# Design review: a minibinder for a Georgenia STAS domain protein

The target was a STAS domain-containing protein from Georgenia.

Target sequence: MARAQEAGWVSVLASETATRLVLTGELDEAVIHDLRAAVDAAARRALPTEIDARNVTFMDSSSVAALTRLAARLSTRPRLIEPPELLRFLLDVTKLDEAMDVVEQDPGFVGEPLHRKPDVTPA

Starting binder sequence: SRIPLERRTFKLGNVTVILTVYQMADGSFELHFTVNAKTDDLEEIRPVLEAALDRGREVARAVDPPPPIEIYIKIYFN

Predicted structure:
């Protein structure tokens, strides 16, 4: 059972037509490498991309920057699903919300977890 | 390591924002914003943080070509 403090988690779901990043908990330096890897995987797939942020409890600006860099690499604006108030504020004040479409209600996703990288021994 | 180039304080009412601009060894910039807010109203924070962001971007734009910038914002609510 988790403690009162929420550890951050990043996962990637893939279908033949879309990619979904699922972000949970506190997204800070502890998970920034996982987030950047997920962003790279989504960008390489080059499909319509959704970012499920409903369970984010904290996100530092480097994590926000990683998401906006993903948006710049995609041909269509990613959809940010159910972001909490603080995340919306940070995106708006930094002007990074112009790179994404906010979606208040999740339309659903059917896909499979994607491996974080193609090679198990990366370097 | 990183080199602090500028540290500047923006204060209005219940909100204080400290901007620190760091130049990294690779030439990129890190803009760090520490927000101390004696309010839970994000709209009181917005104008102070926006002023600090404008200043940080101004410092970064003085370099040609503009280097990559990372922005770090930490908000303390009191």
């Amino acid at each position: 059972m988790a403690r009162a403090q929420e550890a951050g988690w990043v996962s990637v779901l893939a279908s033949e037509t879309a990619t979904r990043l699922v972000l949970t908990g506190e997204l800070d330096e502890a998970v920034i490498h996982d987030l950047r890897a997920a962003v790279d995987a989504a960008a390489r797939r080059a499909l319509p991309t959704e970012i499920d942020a409903r369970n984010v409890t904290f996100m530092d600006s480097s994590s926000v920057a990683a998401l906006t860099r993903l948006a710049a690499r995609l041909s269509t604006r990613p959809r940010l699903i159910e972001p909490p108030e603080l995340l919306r504020f940070l995106l708006d004040v930094t002007k990074l919300d112009e790179a994404m479409d906010v979606v208040e209600q999740d339309p659903g996703f059917v896909g499979e977890p994607l491996h974080r990288k193609p090679d198990v021994t990366p370097a | 390591s990183r080199i602090p180039l500028e540290r500047r304080t923006f204060k209005l009412g219940n909100v204080t924002v400290i901007l620190t601009v760091y130049q990294m060894a690779d030439g990129s910039f890190e803009l760090h914003f520490t927000v101390n807010a004696k309010t839970d109203d994000l709209e009181e924070i917005r104008p102070v943080l926006e002023a600090a962001l404008d200043r940080g971007r101004e410092v970064a734009r003085a370099v040609d070509p503009p280097p990559p910038i990372e922005i770090y914002i930490k908000i303390y609510f009191n």

All structures and binding effects described here were computed, and none was tested by experiment.

## 1. L53I+I73Y

L53I+I73Y was predicted to strengthen binding and became the incumbent. On binder strand 4, I73 had touched only target L90. Tyrosine kept that contact, reached target D60 and S61, and hydrogen-bonded to the backbone of M59 and S61. On binder helix 1, I53 added target T94 to the existing V93 contact. A ring with a polar tip plausibly suited this boundary between nonpolar side chains and exposed backbone, although neither edit was tested alone.

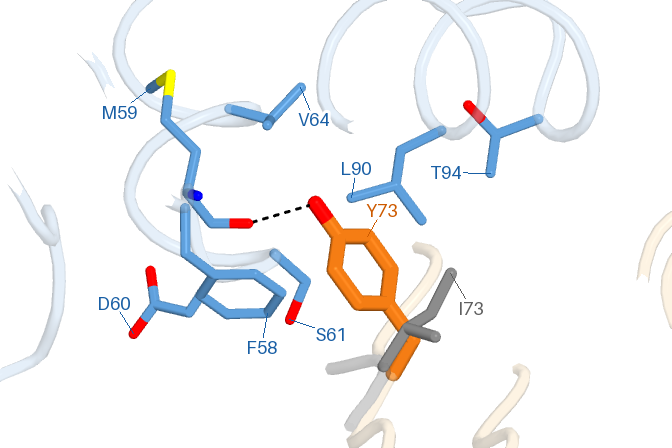
I73Y is shown with the old side chain gray, the new one orange, and target residues including M59, S61 and L90 blue. Each close-up shows one of several predicted models, with close polar atoms joined by dashes; the text counts only contacts that most of the models share.

## 2. I53W+E70Q+F77W

I53W+E70Q+F77W was expected to give a much weaker binder, and no reliable complex emerged. In the incumbent, I53 lay against target V93 and T94, E70 formed a salt bridge with target R69, and F77 grazed target L86. Crowding from tryptophan or loss of the charge pair could have contributed.

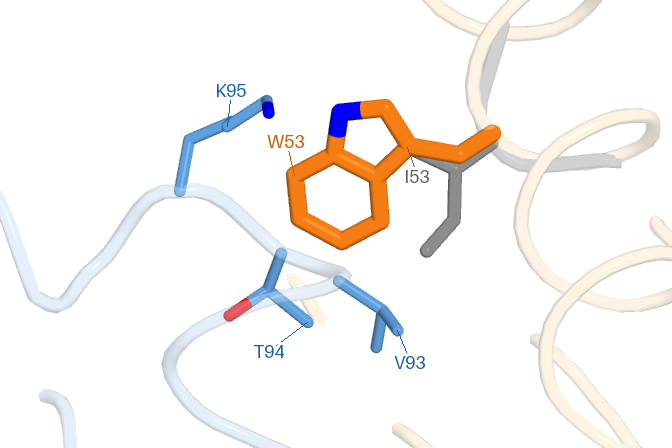
I53W is overlaid on the incumbent's pose beside target V93, T94 and K95.

## 3. L49Y+I53P+Y72D

The predicted effect of L49Y+I53P+Y72D was strongly negative. The binder could not be placed with confidence, leaving the fate of its contacts with target F89, V93, T94 and S61 unknown. Proline within helix 1 was a reasonable suspect, since it interrupts helical hydrogen bonding.

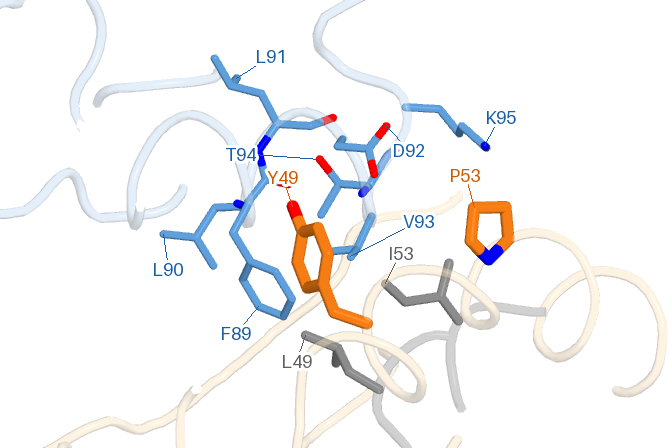
L49Y+I53P is superimposed on the incumbent's pose near target F89, V93 and T94.

## 4. I45Y+R57T+F77Q

I45Y+R57T+F77Q was predicted to weaken binding greatly and yielded no dependable binding geometry. Binder I45 had rested on target F89, while binder R57 had hydrogen-bonded to the target's T94 backbone. Tyrosine may have been too bulky and threonine too short to preserve these contacts. F77Q put a polar group where the binder had only skimmed target L86.

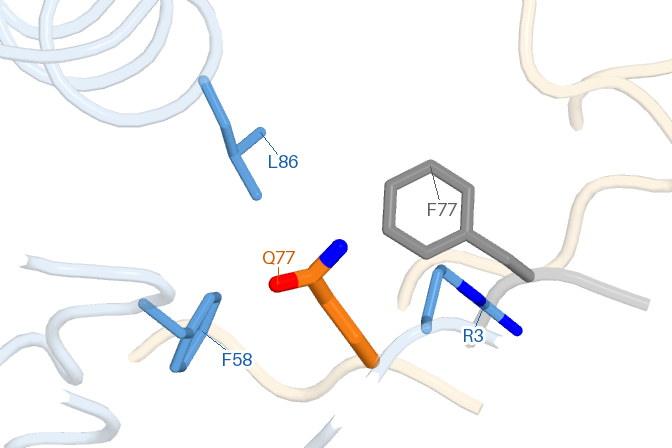
F77Q is laid onto the incumbent's pose with target R3, F58 and L86.

## 5. R57Y+Y73P

With R57Y+Y73P, the modelled interaction became much weaker. Binder P73 touched only target T94, giving up tyrosine's hydrogen bonds and packing, while binder Y57 replaced the hydrogen bond to T94 with a glancing contact. Proline seemed the likelier cause because it lacks tyrosine's reach and fits strands poorly.

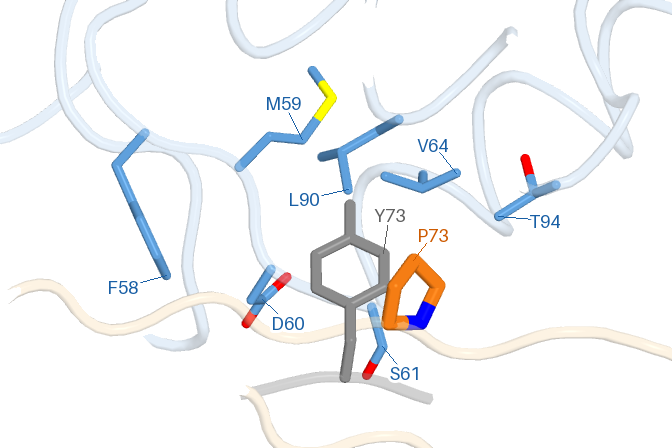
Y73P is shown with target M59, D60, S61, L90 and T94.

## 6. A25S+L49W+R57Y+V59L

A25S+L49W+R57Y+V59L was expected to make a stronger binder, and all four edits were carried forward. Binder L49 had covered target F89 and V93, and the broader tryptophan also reached L90 and T94. Binder Y57 exchanged arginine's hydrogen bond for packing against target K95, whose long hydrocarbon stem can support a ring. Binder positions 25 and 59 made no lasting target contact.

Nearby, binder R46, E50 and I53 lost contact with target V93, while binder I53, Y73 and I75 gained target K95, T94 and F58, respectively. Wider aromatic coverage may have driven the gain.

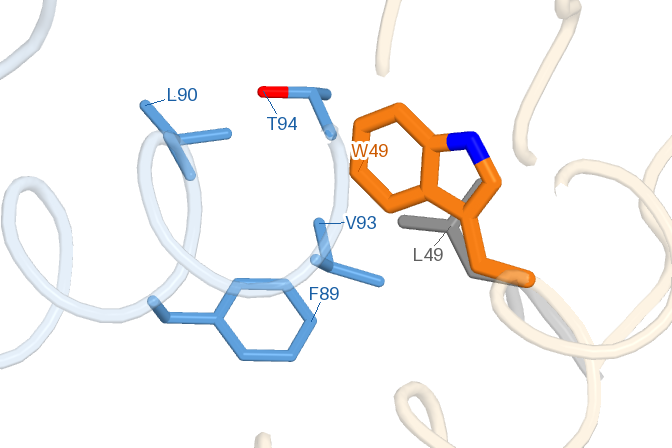
L49W is shown against target F89, L90, V93 and T94.

## 7. Y57F+Y72F+F77Y

Y57F+Y72F+F77Y had a negative predicted effect. Binder F57 still leaned on target K95, and binder positions 72 and 77 remained at the fringe, near target S61 and L86. The contacts did not explain why removing and adding these hydroxyls mattered.

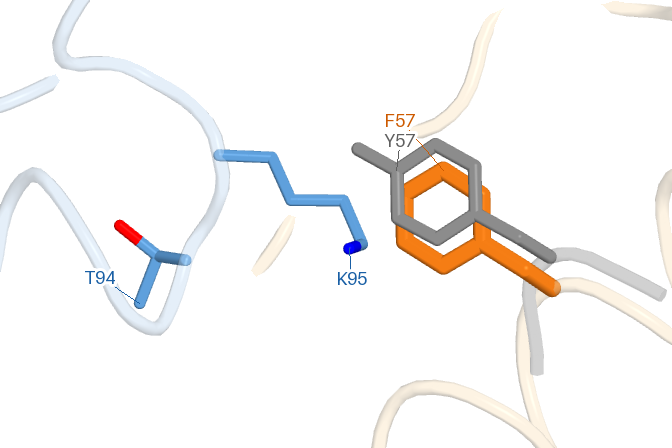
Y57F is shown beside target T94 and K95.

## 8. W49L+I53L+Y57R+Y73I

W49L+I53L+Y57R+Y73I, which restored four starting residues, was predicted to weaken binding. Binder L49 no longer reached target L90 or T94, and binder I73 retained only L90, abandoning the target's M59–S61 loop. Binder R57 recovered its hydrogen bond, and a close approach between the like charges of binder E50 and target D92 disappeared, but these changes apparently did not compensate.

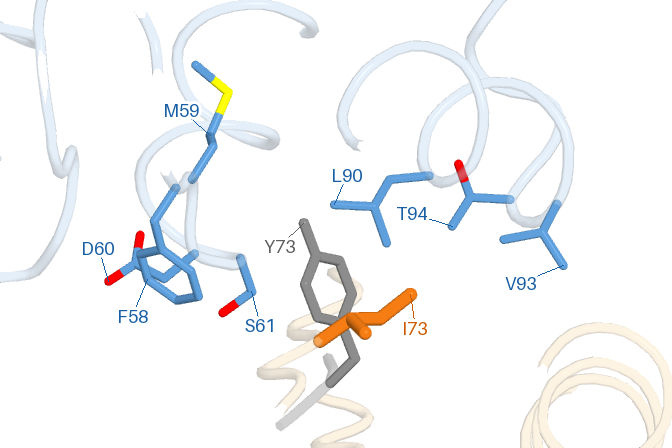
Y73I is shown near target M59, D60, S61 and L90.

## 9. K11A+T16S+F33N

The modelled interaction grew stronger with K11A+T16S+F33N, and this candidate became the incumbent. The edits lay on binder strands 1, 2 and 3, with no persistent target contact before or after. Elsewhere, binder I53 regained target V93, binder Y72 settled against target S61, and binder W49 lost target T94. A small adjustment of the fold was possible, but the contacts offered no direct explanation.

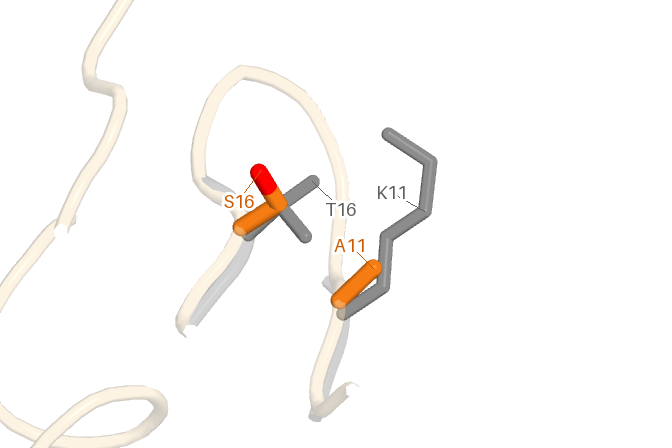
K11A+T16S is shown with no target residue close enough to draw.

## 10. I53F+Y57E+I75T

I53F+Y57E+I75T was predicted to weaken binding sharply, with no trustworthy placement of the binder. Its I53 had sat on target V93, Y57 on target K95, and I75 loosely by target F58 and L90. Glutamate might have paired with the lysine, but any such benefit was apparently outweighed, perhaps by the lost ring or the added bulk at binder position 53.

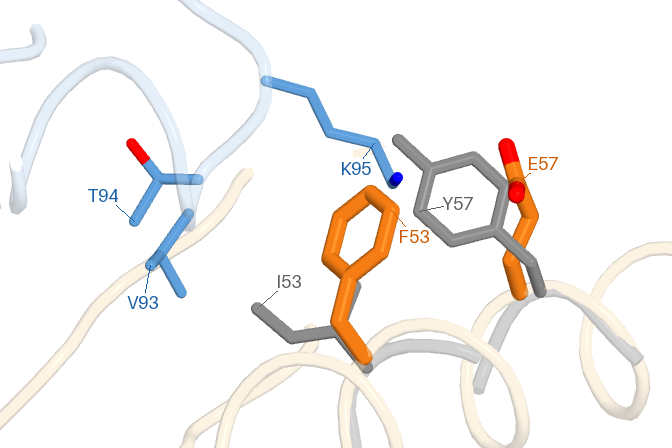
I53F+Y57E is overlaid on the incumbent's pose near target V93, T94 and K95.

## 11. T9V+W49L+Y73I

T9V+W49L+Y73I had a large negative predicted effect. Binder I73 again lost the hydrogen bonds to the target loop, binder L49 fell short of target L90, and binder Y57 parted from target K95. Binder position 9, on strand 1, stayed outside the interface, which pointed toward the other two edits.

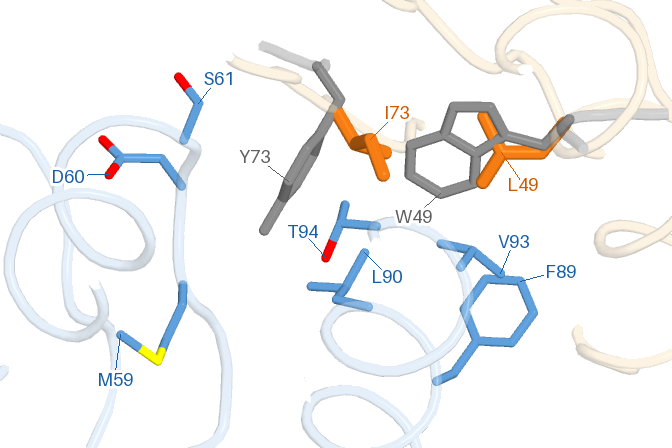
W49L+Y73I is shown with target M59, S61, F89, L90 and V93.

## 12. W49L+Y73I

W49L+Y73I was also expected to give a much weaker binder, so the preceding loss did not require T9V. Binder L49 held only target F89, binder I73 held only target L90, and the contact with target K95 vanished again. Smaller aliphatic side chains seemed unable to replace both aromatics at once.

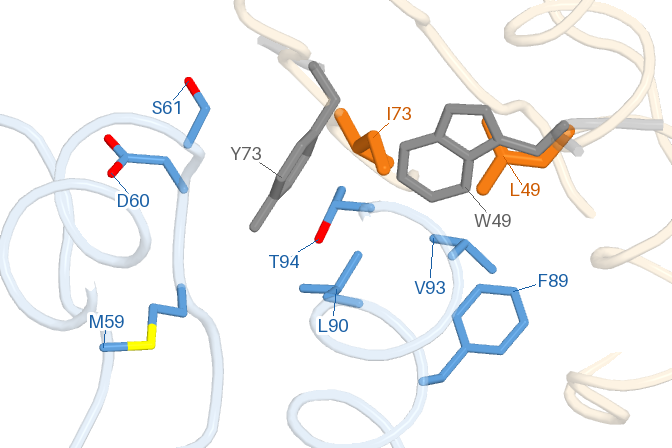
W49L+Y73I is shown beside target M59, D60, S61, F89 and L90.

## 13. I18T+T34L+W49L+Y72L

I18T+T34L+W49L+Y72L left predicted binding essentially unchanged, and the incumbent stayed. Binder L49 kept target F89 and V93 but lost L90, binder L72 still met target S61, and binder positions 18 and 34 had no consistent target partner. Binder I71 gained target K95, and binder Y73 added a hydrogen bond to the target's D60 backbone.

Tolerance of W49L here suggested that Y73I had been the costlier edit in candidate 12, although the accompanying edits could have offset a penalty.

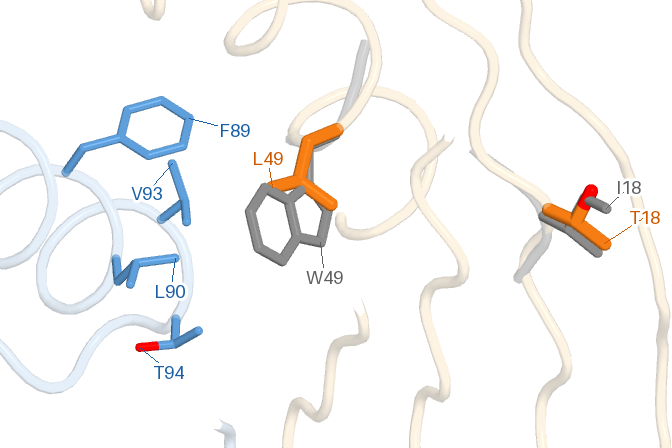
W49L+I18T is shown with target F89, L90, V93 and T94.

## 14. L42Q+Y72R

L42Q+Y72R made the modelled interaction far weaker. On helix 1, binder L42 had nestled against target E85, L86 and F89, whereas glutamine kept only F89. Binder R72 still touched target S61, but the binder shifted, separating its W49, I53 and Y57 from target L90, V93 and K95, respectively. Despite new contacts elsewhere, the result suggested that leucine had helped seat the helix.

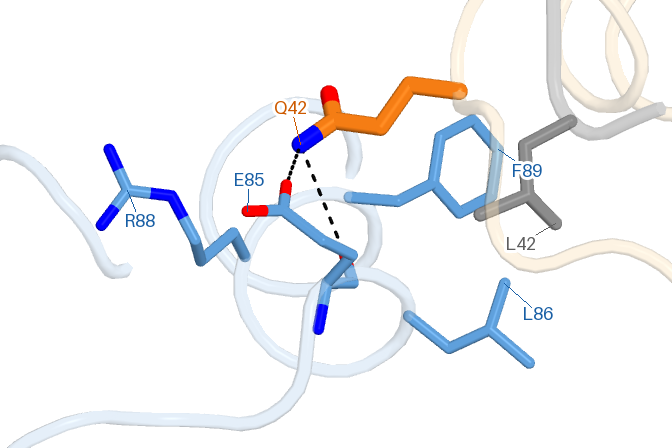
L42Q is shown against target E85, L86, R88 and F89.

## 15. L42E+Y73W

L42E+Y73W was predicted to weaken binding greatly. Binder W73 spread further across the target, reaching V64, L87 and L96, but lost the hydrogen bond to M59. Binder E42 retained only target F89 and introduced a negative charge at a position that had faced target E85. The binder again moved, its I53 and Y57 losing target V93 and K95. The resemblance to candidate 14 implicated position 42 without clearing tryptophan.

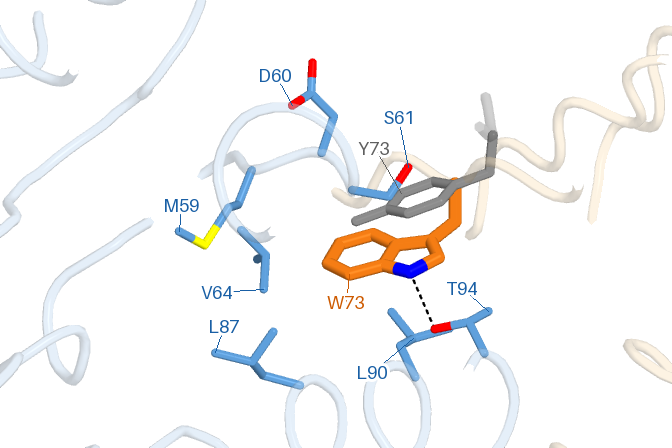
Y73W is shown among target M59, S61, V64, L87 and L90.

## 16. L42E+Y57L+I71S+Y72S

The predicted effect of L42E+Y57L+I71S+Y72S was severely negative, and no convincing complex formed. Besides placing a charge at binder position 42, the edits shortened side chains that had met target K95, T94 and S61. Both helix and strand probably lost support, but their contributions could not be separated.

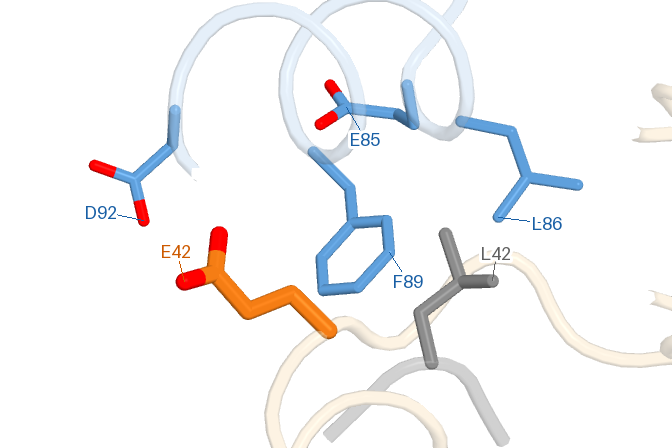
L42E is superimposed on the incumbent's pose beside target E85, L86, F89 and D92.

## The final design and what the predictions favored

Candidate 9 was the best overall and was expected to be a much stronger binder than the start, with a confidently modelled interface. It carried K11A+T16S+A25S+F33N+L49W+L53I+R57Y+V59L+I73Y.

Final binder sequence: SRIPLERRTFALGNVSVILTVYQMSDGSFELHNTVNAKTDDLEEIRPVWEAAIDRGYELARAVDPPPPIEIYYKIYFN

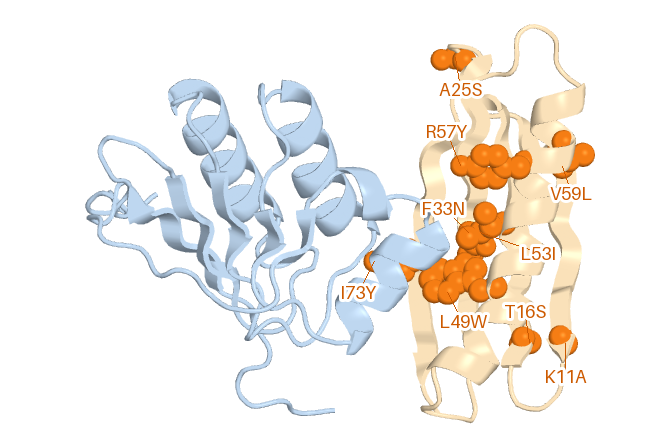
The final complex is shown with the target pale blue, the binder pale orange, and side chains that differ from the start as orange spheres.

The predictions favored a largely nonpolar face on binder helix 1, laid along target E85–K95. Binder L42 and I45 met the patch around target F89, binder W49 covered target F89, L90 and V93, and binder I53 and Y57 continued onto target V93 and K95. Leucine was tolerated at binder position 49 in one combination that kept Y73.

On binder strand 4, the best-supported preference was tyrosine at position 73, with its ring against target L90 and hydrogen bonds to the target's M59–S61 backbone. Binder I71 and Y72 supplied neighboring packing. Salt bridges from binder R46 to target D92 and binder E70 to target R69 persisted, though their value was never isolated.

The predictions disfavored candidates with polar or charged residues at binder position 42, large aromatics at 53, proline in the contacting helix or strand, or any tested replacement for Y73. Because these edits all came in combinations, each was a warning rather than an individually established rule.